Q: What surface does this 71-residue minibinder cover on its target, an ArsR-family transcriptional regulator from Methylobacteriaceae?

The target: MNDDAALSMLVALAQETRLAVLLTLLRHLPDGVSAGRLAEAVGCAPSTLSFHVQHLAGAGLVRSHRQAQSVVYFAVPDTVGGLTTFLTRECCQGRPESCGLPPVGRMTQGQGCS

The starting binder: SFRMARKFFRRLRRNGDLSDRTEKFATAAENDDPAAFDAHLAALENDEDPGFRRIMRPILFALKMLDRRAQ

Backbone model:
């Protein structure tokens, strides 16, 4: 992963609603969350959710699956893991605590970064 | 250098995501002022908005790391 890809992901996560969306989706893996339930869970209007999800999808953090007349969203765990690995390896020299990251891969349960 | 940080804040501004709280970091990056940037980062411990701190602190550290590797 290059610097521009990492930057795009950071931009996508630099908003409270978008972070809440990603964390909610990570908690539900391997299942997805319908657009209606996701909007309710993060406390925003459906059109606002759609706007934020487009930003996350543009960064590769989220994908969608159309199911009849519903849309179901999924976190893309490989993309989140790729960002974490990039930051730990390239920026923290393998010491994530020096970057304010957890010292080991505490995300084994599908939780996002904290 | 604040090359990656400037790109980040310019994208946030274009997206309408740049808040008053992030504006001071954007200003420090545009002025190439690492002392101001670091002072603002330290002040996050006292920020009245824990949600902002939870979200922006890891991102701001990541931006410092990306800019440091470009040296």
């Amino acid at each position: 992963m290059n610097d521009d890809a990492a930057l795009s992901m950071l931009v996508a996560l630099a908003q409270e609603t978008r972070l809440a969306v990603l964390l909610t989706l990570l908690r539900h893996l391997p299942d997805g969350v319908s657009a209606g339930r996701l909007a309710e869970a993060v406390g925003c209007a459906p059109s606002t959710l759609s706007f934020h999800v487009q930003h996350l999808a543009g960064a590769g953090l989220v994908r969608s699956h159309r199911q009849a007349q519903s849309v179901v969203y999924f976190a893309v765990p490989d993309t989140v893991g790729g960002l974490t690995t990039f930051l730990t390896r390239e920026c923290c020299q393998g010491r994530p605590e020096s970057c304010g990251l957890p010292p080991v891969g505490r995300m084994t349960q599908g939780q996002g970064c904290s | 250098s604040f090359r990656m940080a400037r790109k980040f804040f310019r994208r946030l501004r274009r997206n309408g995501d740049l808040s008053d709280r992030t504006e001071k970091f954007a200003t420090a990056a545009e002025n190439d002022d690492p002392a101001a940037f670091d002072a603002h980062l330290a002040a996050l411990e006292n920020d009245e908005d824990p949600g902002f701190r939870r979200i922006m602190r890891p991102i701001l550290f990541a931006l410092k790391m990306l800019d440091r590797r470009a040296q």

A: It covers a mostly helical patch, with the target's Leu7, Leu10, Val11 and Ala14 beside Phe86, Leu87 and Cys91, and charged residues around the edges. The binder's first and fourth helices supply most contacts. All structures and binding changes here are computed, not measured. Each mutant is compared with the reference, the best design so far.

Q: The binder's Lys24, in helix 2, has no steady target contact. What would you expect K24P to do to binding?

A: Probably strengthen it, and this mutant becomes the reference. Pro24 makes no contact either, while the binder's Ala62 and Met65 ease away from the target's Leu87 and Cys99. The contacts don't explain the gain.

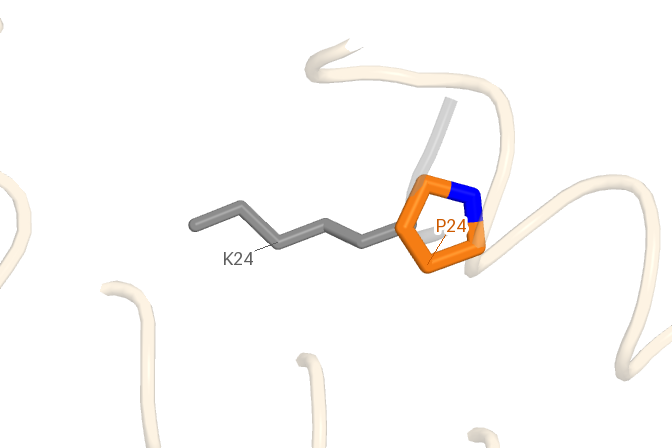
K24P, with no target residue near enough to draw; close-ups show old side chains gray, new ones orange and target residues blue. Here and below, any dashes link polar atoms that lie close in one sampled model; the text counts only contacts that most of the models share.

Q: The binder's Ala70, ending helix 4, has no lasting contact. Is A70Q likely to make the binder stickier?

A: No, likely unchanged, so the reference stays. Gln70 hydrogen-bonds to the target's Asp3, but an exposed bond may gain little over bonding to water.

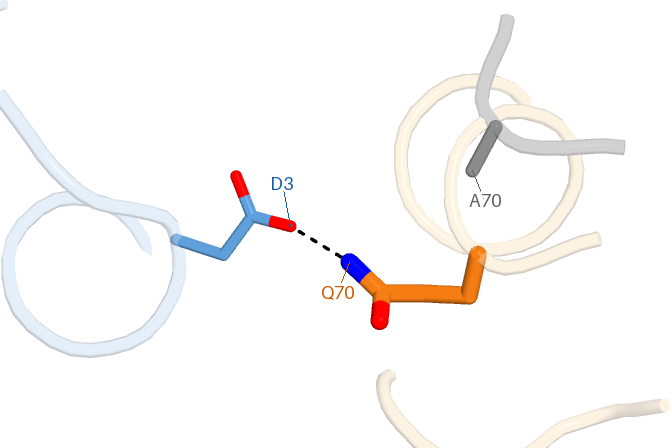
A70Q with the target's Asp3.

Q: The binder's Ala62, in helix 4, only grazes the target's Leu87 and Cys91. Should A62I be avoided?

A: No, it is predicted to boost binding and is carried forward. Ile62 rests against the target's Leu10 and Leu87, probably filling hydrophobic space that alanine leaves empty.

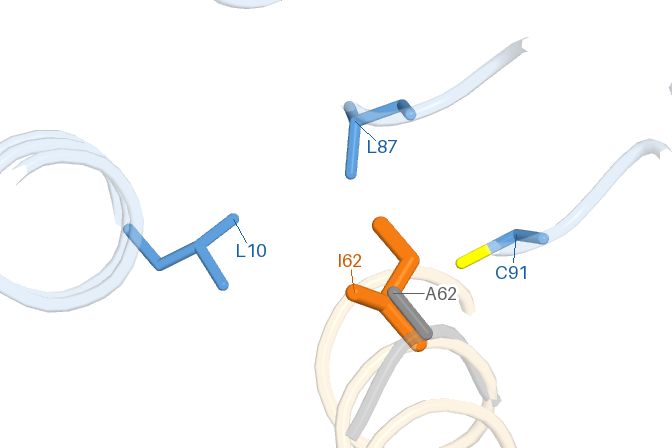
A62I with the target's Leu10, Leu87 and Cys91.

Q: The binder's Met4 touches the target's Asp3 and Leu7, its Leu66 meets Phe86 and Cys91, and its Arg69 forms salt bridges with Asp3 and Glu90. Would M4R, L66Y and R69A compromise its hold?

A: Yes, likely severely, so they are dropped. No reliable bound structure emerges. Lost salt bridges or crowding by tyrosine could be responsible, but the replacements can't be separated.

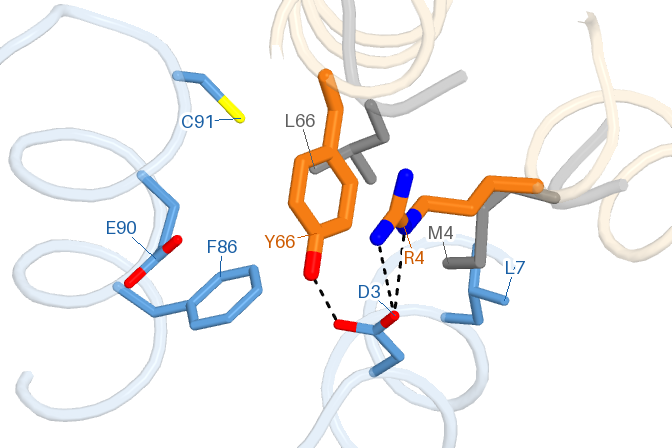
L66Y and M4R with the target's Asp3, Leu7, Phe86, Glu90 and Cys91.

Q: The binder's Arg3 pairs with the target's Asp3, and its loop residue Asp17 with Arg18, while its Phe61 has no steady contact. What would you expect from R3K, D17R and F61I?

A: Probably much weaker binding, so the reference stands. Lys3 loses the salt bridge, Ile61 makes no contact, and Arg17 puts positive charge near the target's Arg18. Repulsion plausibly contributes, though it isn't tested alone.

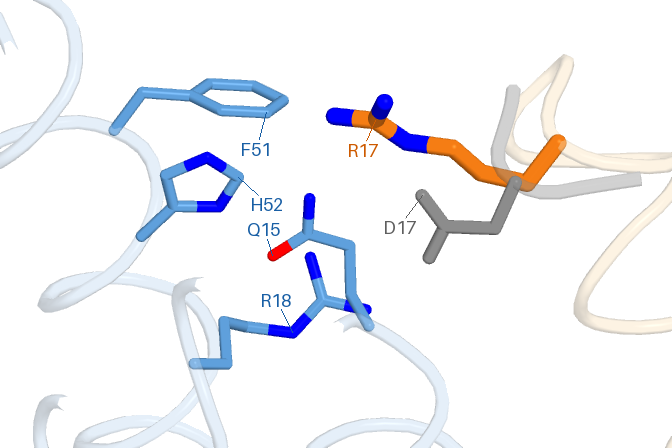
D17R with the target's Gln15, Arg18, Phe51 and His52.

Q: The binder's Lys7, in helix 1, bridges to the target's Asp4 and lies along Leu7. Is K7Y likely to make it stickier?

A: No, likely less sticky, and it isn't kept. Tyr7 still touches the target's Leu7, but the binder's Phe8 and Arg11 no longer do. The salt bridge also goes, suggesting that this spot suits a slender, positive side chain.

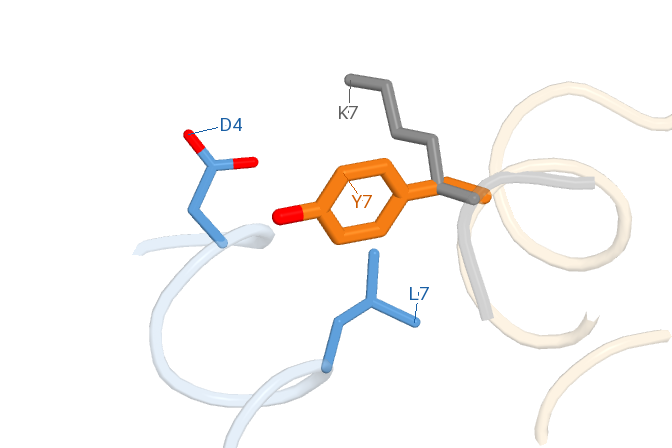
K7Y with the target's Asp4 and Leu7.

Q: The binder's Arg11 touches the target's Leu7 and Val11 and hydrogen-bonds to Ser8; its Asp20 and Pro34 lack target contacts. Should R11Q, D20E and P34A be avoided?

A: Not necessarily; together they are predicted to be neutral, and the reference stays. Gln11 keeps only the target's Val11, and the other two remain uninvolved. The hydrogen bond seems dispensable, unless those two compensate.

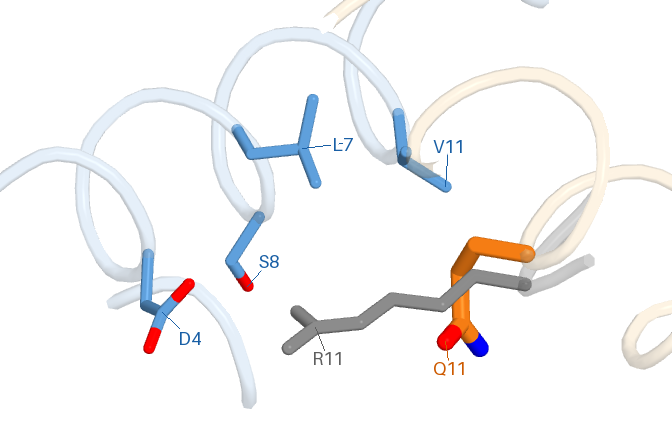
R11Q with the target's Asp4, Leu7, Ser8 and Val11.

Q: In the binder's helix 1, Met4 lies against the target's Asp3 and Leu7, while Ala5 and Arg14 have no steady contact. Would M4L, A5L and R14E compromise the hold?

A: Unlikely; it would probably tighten, and all three are kept. Leu4 touches only the target's Asp3; Leu5 and Glu14 stay clear. The binder's Leu12 gains the target's Val11 and its Leu63 gains Leu10, while its Phe8 and Ile62 lose Leu10 and its Arg11 loses Leu7. The helices may settle differently, but no one replacement can be credited.

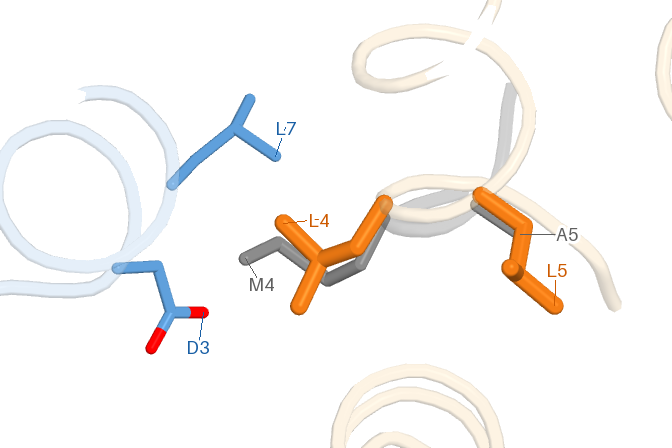
M4L and A5L with the target's Asp3 and Leu7.

Q: The binder's Phe8 nestles among the target's Leu7, Val11 and Ala14. What would you expect F8W to do?

A: Probably weaken binding, so Phe8 stays. Trp8 keeps those contacts, reaches the target's Leu10 and hydrogen-bonds to its backbone. The binder's Leu12 gains the target's Ala14, while its Leu66 loses Glu90. The added contacts don't explain the decline; perhaps the larger ring strains the fit.

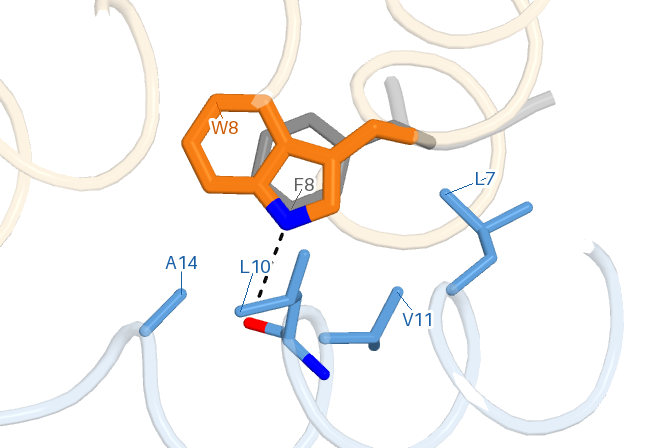
F8W with the target's Leu7, Leu10, Val11 and Ala14.

Q: The binder's Leu18 and Asp47, in loops, and Asp20, in helix 2, have no lasting target contact. Are L18F, D20E and D47E likely to make it stickier?

A: Yes, likely stickier, and this becomes the reference. None of the new residues engages the target, and the binder's Leu12 loosens from the target's Val11. Contacts offer no explanation, though the binder's own fold might benefit.

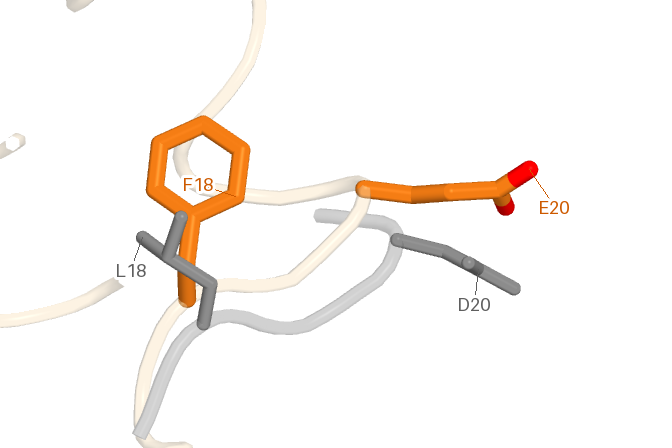
L18F and D20E, with no target residue near enough to draw.

Q: The binder's Leu4 touches the target's Asp3, its Arg11 meets Ser8 and Val11, and its Asp17 touches Gln15 and pairs with Arg18. Should L4F, R11F and D17E be avoided?

A: As a set, yes: predicted binding drops sharply, and they are discarded. The binder can't be placed with confidence. Two new rings may crowd helix 1, or the longer glutamate may misplace its charge.

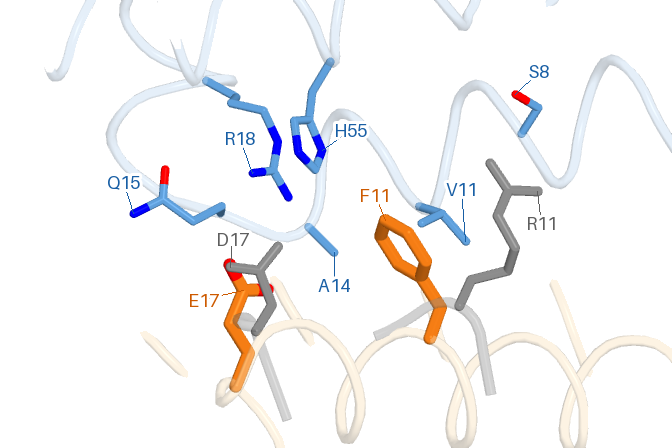
R11F and D17E with the target's Ser8, Val11, Gln15 and Arg18.

Q: The binder's Leu12 brushes the target's Val11 and Ala14, its Leu66 meets Phe86 and Cys91, and its Arg69 pairs with Asp3 and Glu90. Would L12G, L66W and R69I compromise the hold?

A: Yes, likely badly, and the reference stands. The modelled complex is too uncertain to give contacts. Glycine can destabilize a helix, tryptophan may not fit, and isoleucine cannot form salt bridges.

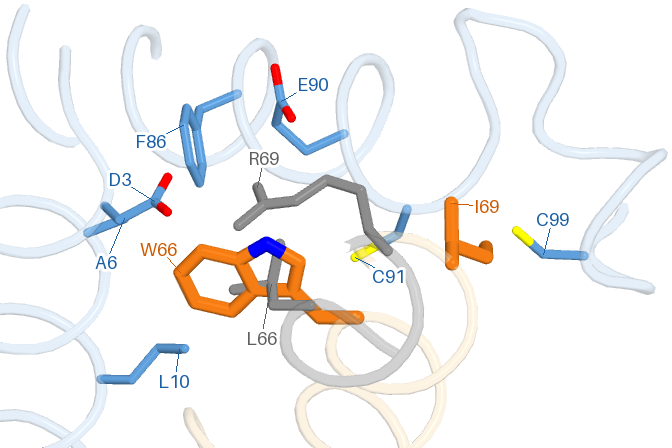
L66W and R69I with the target's Asp3, Phe86, Glu90 and Cys91.

Q: The binder's Asp17 meets the target's Gln15 and Arg18, its Ile62 touches Leu87, and its Arg69 pairs with Asp3 and Glu90. What would you expect from D17L, I62S and R69I?

A: Probably far weaker binding, so none is kept. No trustworthy arrangement appears. Removing charged partners at both ends while making a hydrophobic contact polar may leave too little to anchor the binder.

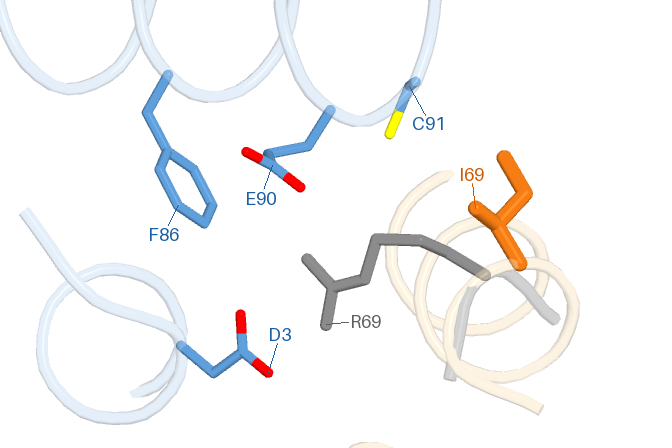
R69I, laid onto the earlier design's pose, with the target's Asp3, Phe86, Glu90 and Cys91.

Q: The binder's Arg3 pairs with the target's Asp3, its Asn15 touches His55, and its Leu66 meets Phe86 and Cys91. Are R3N, N15Y and L66F likely to make it stickier?

A: No, likely far less sticky, and the reference is unchanged. The binding geometry is unresolved. The lost charge or either new ring could be the cause.

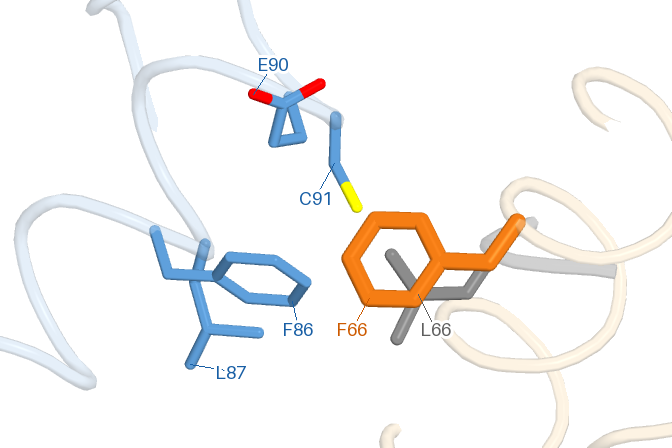
L66F with the target's Phe86, Leu87, Glu90 and Cys91.

Q: In the binder's helix 4, Pro58 has no steady contact, Phe61 skims the target's Cys99, and Leu66 meets Phe86 and Cys91. Should P58A, F61S and L66I be avoided?

A: Together, yes: modelled binding falls steeply, so they are dropped. Ala58 and Ser61 make no contact, and Ile66 trades the target's Phe86 for Glu90 while keeping Cys91. The binder's Ile62 loses the target's Leu87, its Arg69 loses Asp3 and its Asp17 loses Gln15, although its Arg11 gains Asp4 and Leu7. Helix 4 may sit less snugly.

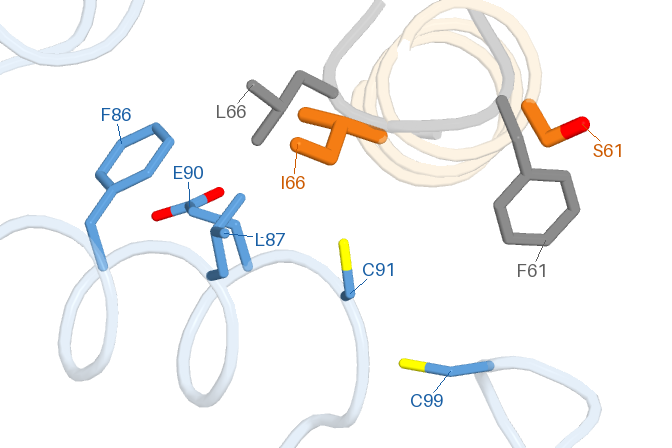
L66I and F61S with the target's Phe86, Leu87, Glu90, Cys91 and Cys99.

Q: The binder's Leu12 brushes the target's Val11 and Ala14, its Leu63 touches Leu10, and its Arg69 pairs with Asp3 and Glu90. Would L12Y, L63Y and R69H compromise the hold?

A: Yes, likely severely, so the reference stays. No dependable complex is predicted. The tyrosines may overfill the interface, and histidine, short and mostly neutral, is a poor stand-in for arginine.

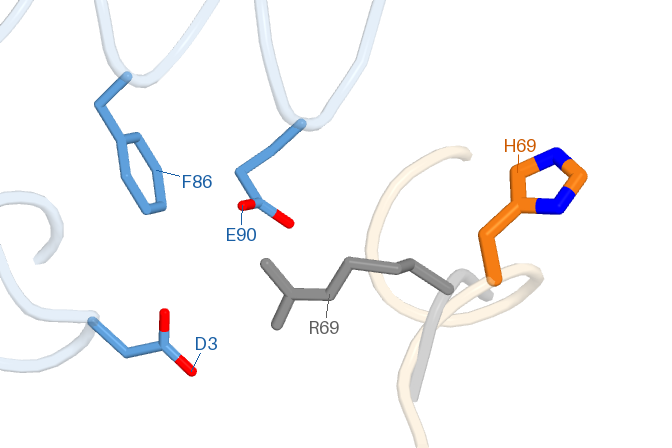
R69H with the target's Asp3, Phe86 and Glu90.

Q: Which design comes out best?

A: The one carrying M4L, A5L, R14E, L18F, D20E, K24P, D47E and A62I. It is predicted to bind far better than the start, with a confidently modelled interface.

Its sequence: SFRLLRKFFRRLRENGDFSERTEPFATAAENDDPAAFDAHLAALENEEDPGFRRIMRPILFILKMLDRRAQ

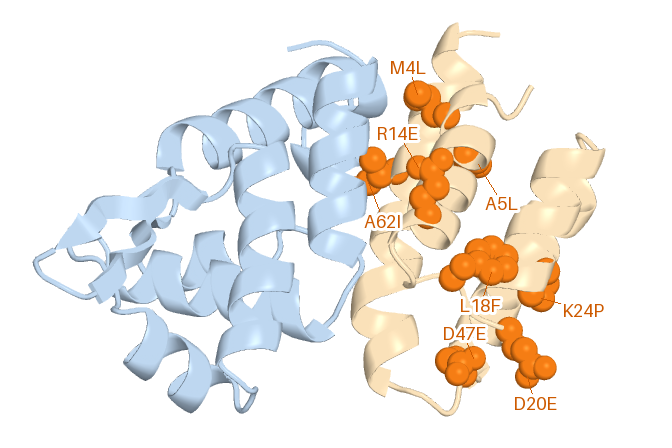
The final complex, target pale blue and binder pale orange, with side chains that differ from the start as orange spheres.

Q: What does this target want from a binder?

A: The predictions favor a closely fitted hydrophobic centre. The binder's Phe8 covers the target's Leu7, Val11 and Ala14, and does better than tryptophan. Isoleucine beats alanine at binder position 62, facing the target's Leu87. The binder's Ile55, Ile59, Leu63 and Met65 extend that surface, and its Leu66 meets the target's Phe86 and Cys91.

Around it, they favor complementary charges: the binder's Lys7 for the target's Asp4, Arg3 for Asp3, Asp17 for Arg18, Arg54 for Glu16, and Arg69 for Asp3 and Glu90. Only Lys7 is tested alone. Every mutant altering the binder's Arg3, Asp17, Leu66 or Arg69 fares far worse, though always alongside other replacements.

Positions away from the interface can help too, for unclear reasons. The predictions argue against giving up salt bridges, facing like charges, and putting larger rings where side chains already fit.